The chemical problem at this site is to cover a group of exposed aromatic side chains while accommodating the charged and polar groups around them. The target is a UBP-type domain-containing protein from the Terrabacteria group, possibly a single domain of it, and the binder is a nanobody.

Target sequence: MRYDATVIDPTVPPSGTGCVECDEVGGWWLHLRRCASCGHIGCCDNSPAQHATAHAAVTGHPVIRSFEPGEDWFWDYRTDSFMHGPPLAPPLHHPLDQPVPGPRGRVPADWRSRLNP

Starting nanobody: QVQLQESGGGLVQAGDSLRLSCAASGRTSRINVMGWFRQAPGKEREFVAGISRDGFITHYADFVKGRFTISRDNVKNTVYLQMNSLKPEDTAVYYCAAEEGRTFTQEGEFYNYWGQGTQVTVSS

Predicted complex (target, then binder):
Amino acid sequence: MRYDATVIDPTVPPSGTGCVECDEVGGWWLHLRRCASCGHIGCCDNSPAQHATAHAAVTGHPVIRSFEPGEDWFWDYRTDSFMHGPPLAPPLHHPLDQPVPGPRGRVPADWRSRLNP
Amino acid sequence: QVQLQESGGGLVQAGDSLRLSCAASGRTSRINVMGWFRQAPGKEREFVAGISRDGFITHYADFVKGRFTISRDNVKNTVYLQMNSLKPEDTAVYYCAAEEGRTFTQEGEFYNYWGQGTQVTVSS
């Protein structure tokens, strides 16, 4: 498997099923991203809080993978581009019965108007 | 502002090939994904294929795997869809779409720019 092992650790499982920071502060997310270095799950750039991008900036971990069902793409913040990556430790996506946007009980009715472009 | 212009549609027989082109113009430096969607009469618009800016990452819908190939010419800022072994069920309006975000989704609502569409009709 060809990948940069200095920034991708395929043995690290995801931190959980929701955005770490959103769960701490009572926020909500559209889609989820997984840090390929440490397994941090954070909300995507369309989400109000953009925690995955904030995590990459704070930690210097430069590669994320989608945590959405049916998606396997990686993004590299260093090159500002998509890339291939190896299979990561399961689970590869949030549970199929988890709502999108999520989580239950925190998503406002007008959420579509609150997304970042 | 980004403008997308499709070309290459037409009427063909089952088994034929067509090549669609999509030329992007305007402020294209932020586009991370370009792709093709299609909409047949009475059906919802559906993802066909997508390609990353550098051309290294491609995705295809399951129904077109093996028959269609997406590619791009970075100098011309143009994306192509080579459609081989066409079937009557491929008859649709084909739309080029482009996305600026850090996402490679098959969900059309997240694509920022759309072309006007080009008709592909495959007769049996």

Numbering runs sequentially along each chain rather than following an antibody scheme. All structures and binding effects here are computed, and only experiments could confirm them.

At the start, the binder's CDR1 rests against target Trp75 and Phe82, and CDR2 follows the stretch from Asp80 to His84. CDR3 reaches target Trp73 and the surrounding charged residues. Each variant is built on, and compared with, the best design so far, called the incumbent.

## Variant 1: V33L

V33L ranks far worse. The binder's Val33, in CDR1, packs against target Phe82, whereas the leucine variant yields no reliable pose. Leucine is just as nonpolar but longer and differently branched, which suggests a problem of fit. The starting design remains the incumbent.

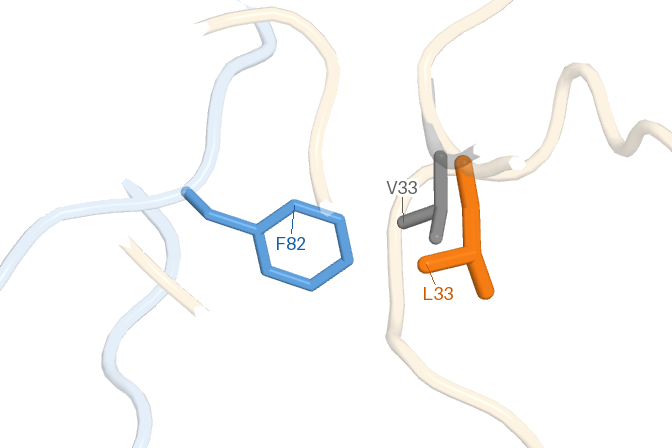
V33L beside target Phe82, with the old side chain gray, the new one orange and target residues blue. Each close-up shows one of several predicted models, with close polar atoms joined by dashes; the text goes by what most predictions agree on, which may be fewer bonds.

## Variant 2: V33F

V33F brings a large predicted loss. An aromatic ring could in principle stack on target Phe82, but the valine contact gives way to a complex that cannot be modelled with confidence. Both larger replacements fare badly, so room here is probably limited, and Val33 stays.

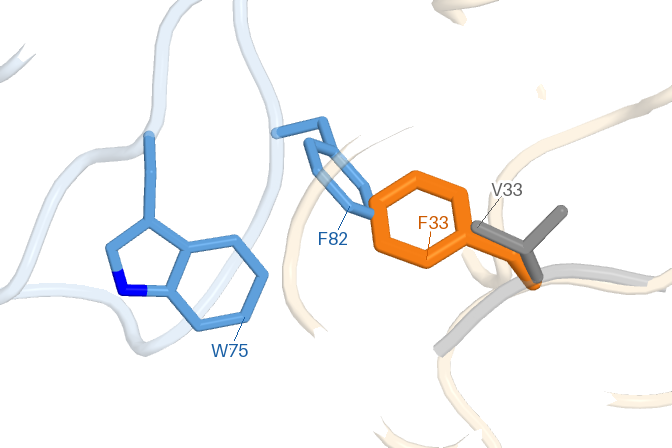
V33F laid onto the earlier design's pose, with target Trp75 and Phe82.

## Variant 3: I57L and F104Y

Together, I57L and F104Y rank far worse. In the incumbent, CDR2's Ile57 lies against target Phe82, Met83 and His84. CDR3's Phe104 packs on target Trp73 and Phe82 and hydrogen-bonds to Trp73 through the backbone. The variant has no dependable pose, and this pairing cannot show which mutation is responsible. Neither is kept.

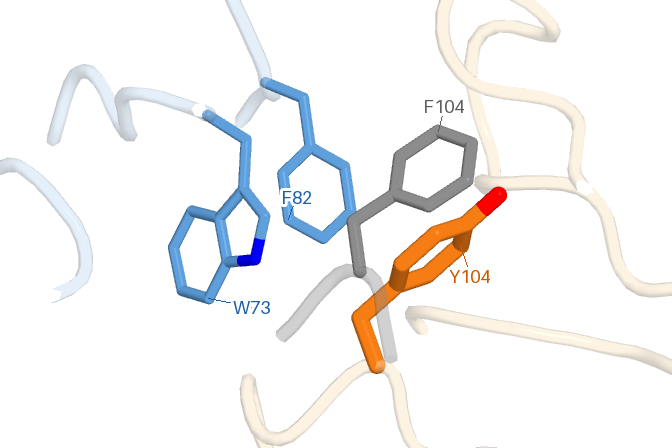
F104Y with target Trp73 and Phe82.

## Variant 4: D54N and T105V

With D54N and T105V, predicted affinity is much lower. The binder's Asp54 only grazes target Phe82, while Asn54 hydrogen-bonds to its backbone. Thr105 brushes target Glu71, and Val105 brushes Glu71 and His31. Binder Ile57 also loses its packing on Phe82. These small shifts hardly explain so large a drop, and both mutations are discarded.

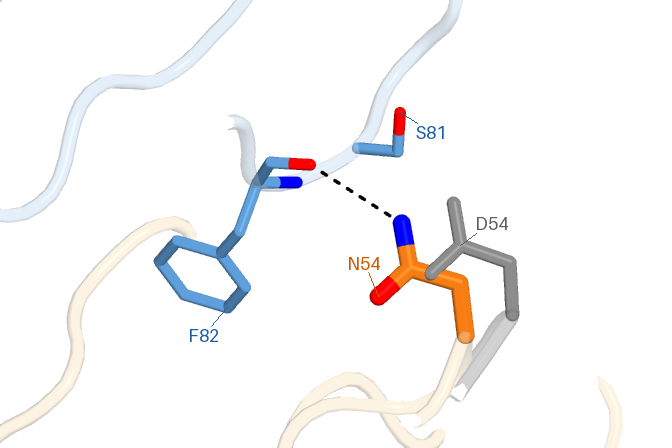
D54N near target Ser81 and Phe82.

## Variant 5: F104Y

F104Y alone is expected to hurt badly. Where phenylalanine sits against target Trp73 and Phe82, tyrosine leaves no trustworthy pose. Its added hydroxyl needs both space and a hydrogen-bond partner, which this aromatic patch may not offer. This mutation could account for the result of variant 3, leaving the effect of I57L unknown.

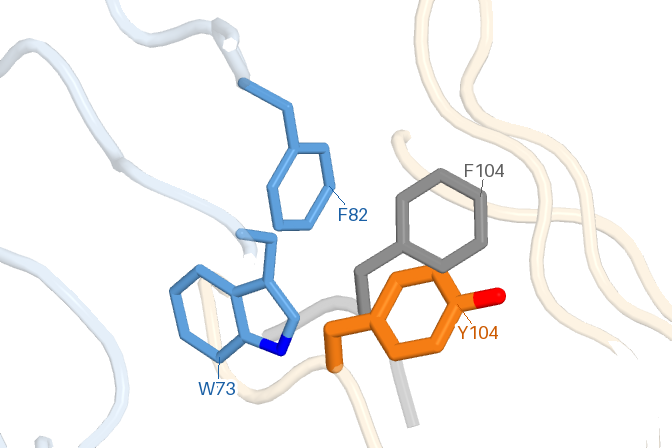
F104Y alongside target Trp73 and Phe82.

## Variant 6: R102F

R102F gives a large predicted loss. The binder's Arg102, in CDR3, forms salt bridges with target Asp45 and Asp80 while lying against Trp75 and Tyr77. Phenylalanine could supply packing but no charge, and the variant's placement is uncertain. Arginine, which stays, seems suited to a spot that combines acids with rings.

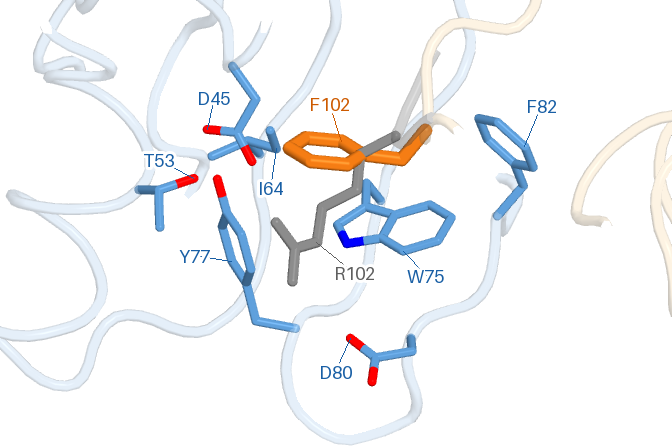
R102F among target Asp45, Trp75, Tyr77 and Asp80.

## Variant 7: I57M and T103D

The combination of I57M and T103D ranks better and becomes the incumbent. Met57 keeps isoleucine's contacts with target Phe82, Met83 and His84, and its longer, flexible chain also reaches Trp73.

In CDR3, Thr103 hydrogen-bonds to target Arg33 and packs on Trp73. Asp103 trades these for a salt bridge to Arg33 and a hydrogen bond to His31, though it sits near the like charge of target Glu71. Either mutation could supply the gain.

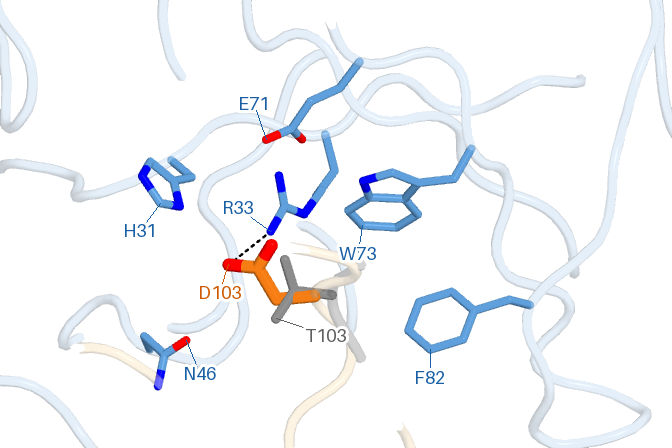
T103D with target His31, Arg33, Glu71 and Trp73.

## Variant 8: F56V and Q106R

Predicted affinity is higher with F56V and Q106R, and both are carried forward. In the incumbent, CDR2's Phe56 scarcely meets target His84. Val56 makes a backbone hydrogen bond to it, as Phe56 does in the starting design. Neither glutamine nor arginine at binder position 106 holds a steady contact, and binder Arg102 loses its salt bridge to target Asp80. The smaller residue may let CDR2 settle, but the credit cannot be assigned.

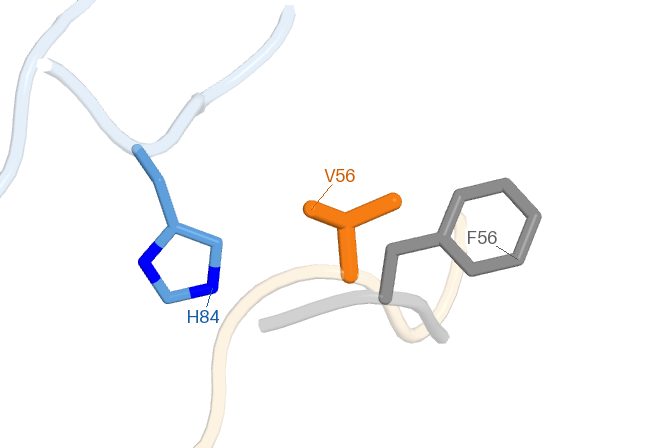
F56V next to target His84.

## Variant 9: D54N

D54N by itself ranks about the same and is not adopted. The binder's Asp54 skims target Ser81 and Phe82, and asparagine again bonds to the Phe82 backbone. The new bond may merely replace one to water. Suspicion for variant 4 now leans toward T105V, although the background differs and that mutation is not tested alone.

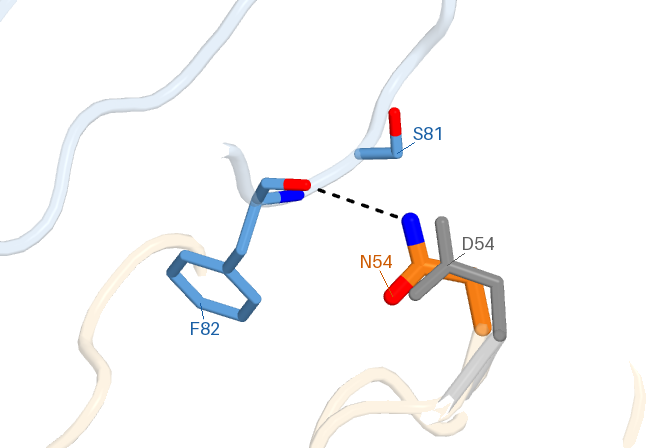
D54N with target Ser81 and Phe82.

## Variant 10: S52D

S52D leaves predicted affinity essentially unchanged. Serine and aspartate at this CDR2 position both pack against target Phe82. Binder Arg102 regains its salt bridge with target Asp80, while binder Met57 loses contact with Phe82 and Met83. These changes may offset each other, and Ser52 stays.

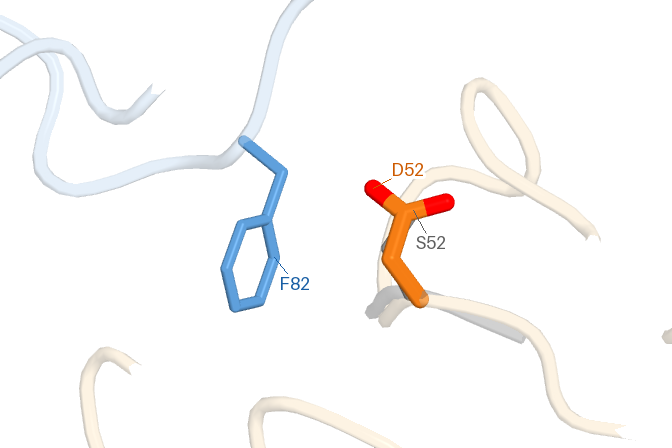
S52D against target Phe82.

## Variant 11: E99L

E99L is a predicted gain and gives the new incumbent. Neither side chain at this CDR3 position steadily touches the target, but contacts appear elsewhere. Binder Asn32 packs on target Phe82, binder His59 on Trp73, and binder Glu107 hydrogen-bonds to His31. The effect is probably indirect, with a nonpolar residue at the base of the loop perhaps helping to position it.

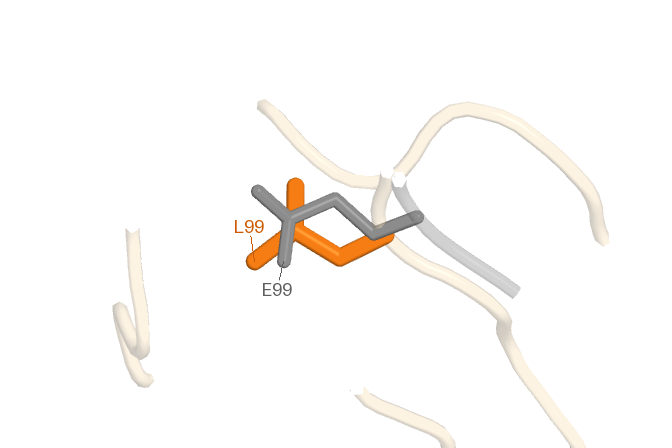
E99L, with no target residue close enough to be drawn.

## Variant 12: E107G

E107G ranks level with the incumbent. Glycine gives up the hydrogen bond from CDR3's Glu107 to target His31, and the salt bridge between binder Glu109 and target Arg112 also disappears. These polar contacts apparently contribute little on balance. The incumbent keeps Glu107.

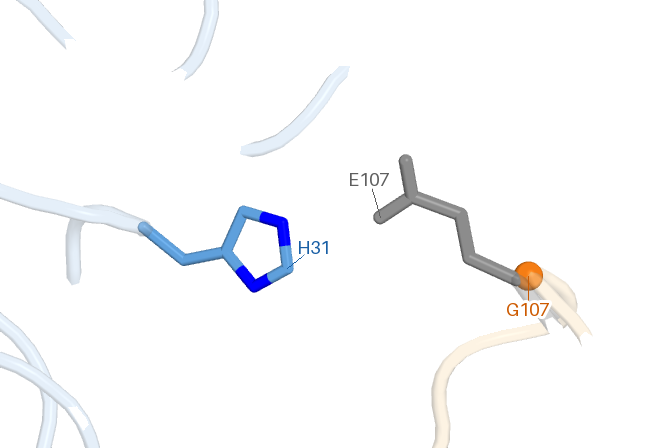
E107G near target His31.

## Variant 13: F104Y

On the current background, F104Y ranks far worse. This time a pose is obtained, but it is shifted. Tyr104 packs on target Trp73, Trp75 and Phe82, and its backbone hydrogen bond goes to target Arg33 instead of Trp73.

Binder Val33 and Arg102 make new contacts with target Trp75, and binder Asp103 bonds to the backbone of Asp45. However, binder Asn32 leaves Trp75 and Phe82, and binder Ser52 leaves Phe82. The hydroxyl seems to be accommodated only by disturbing the wider interface, so Phe104 is retained.

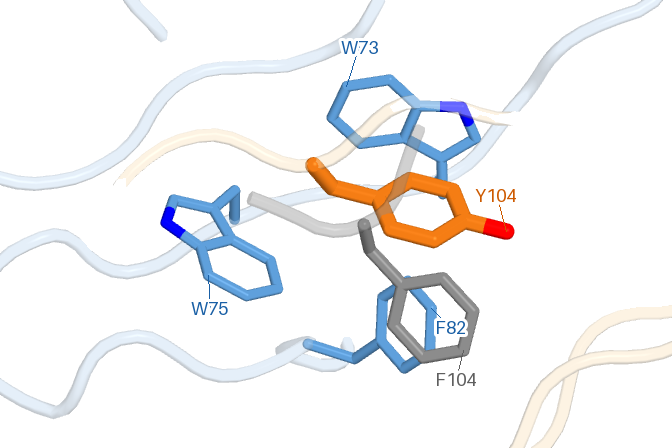
F104Y with target Trp73, Trp75 and Phe82, the old binder laid onto the new pose.

## Variant 14: D103Y and R106N

D103Y with R106N produces a large predicted loss, and neither is kept. Tyr103 replaces the salt bridge to target Arg33 with a hydrogen bond to Asn46 and packing on Asn46 and Trp73. Asn106 loses arginine's faint touch on target Gly70 and Glu71.

Binder Val56 gains packing on target His84, but the contacts that arrived with E99L all vanish. Tyrosine's bulk may displace the loop, though the two mutations cannot be separated.

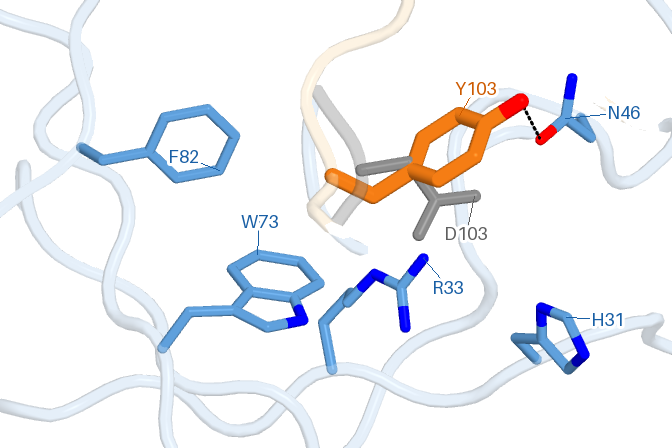
D103Y among target His31, Arg33, Asn46 and Trp73.

## Variant 15: V56H and D103N

V56H and D103N together make no clear predicted difference, so the incumbent stands. His56 loses the backbone hydrogen bond and only brushes target His84. Asn103 gives up the salt bridge for glancing contacts with target His31, Arg33, Asn46, Trp73 and Phe82, and binder Ser52 slips off Phe82. Neutral asparagine also removes the like charge near target Glu71, which may compensate. In this pairing, the salt bridge appears dispensable.

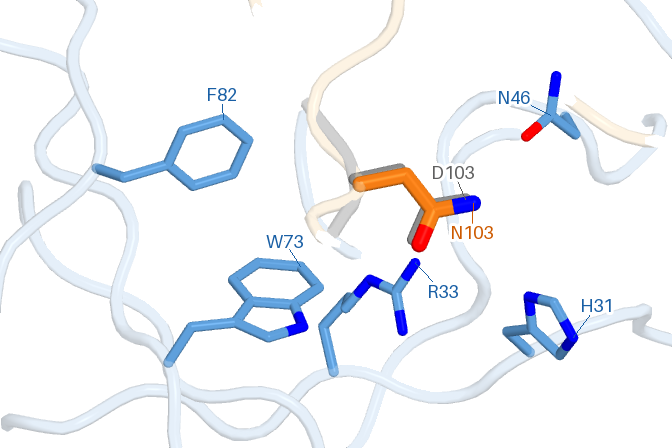
D103N among target His31, Arg33, Asn46, Trp73 and Phe82.

## What the target favors

The best design is variant 11, which carries F56V, I57M, E99L, T103D and Q106R. It ranks far better than the start, and its interface is predicted with confidence.

Final nanobody: QVQLQESGGGLVQAGDSLRLSCAASGRTSRINVMGWFRQAPGKEREFVAGISRDGVMTHYADFVKGRFTISRDNVKNTVYLQMNSLKPEDTAVYYCAALEGRDFTREGEFYNYWGQGTQVTVSS

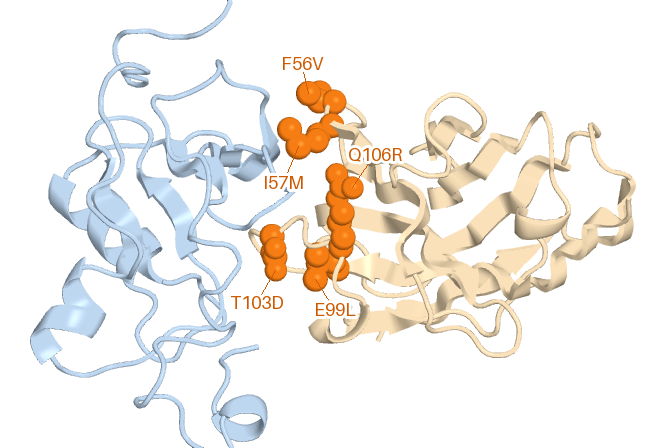
The whole final complex, with the target pale blue, the binder pale orange and side chains that differ from the start as orange spheres.

The predictions favor close-fitting coverage of target Trp73, Trp75 and Phe82. In the binder, this means compact valine at 33 and phenylalanine at 104, supported by Asn32, Ser52 and His59. Flexible methionine at 57 spans both Trp73 and Phe82, although its benefit is not isolated. Arginine at 102 suits target Asp45 and the neighboring rings.

Modest polar side chains appear to suit binder position 103, facing target Arg33, with aspartate or asparagine both acceptable in the combinations tried. Leucine at 99 is expected to help without a steady contact of its own, while positions 52, 54, 56 and 107 tolerate the alternatives tested in at least one background.

The predictions argue against enlarging binder residue 33, adding a hydroxyl at 104 or replacing Arg102 with phenylalanine. Tyr103 and Val105 are suspect, though each is seen only alongside another mutation. An added peripheral hydrogen bond is not enough for a predicted gain, and preserving the fit over the aromatic patch appears to matter more.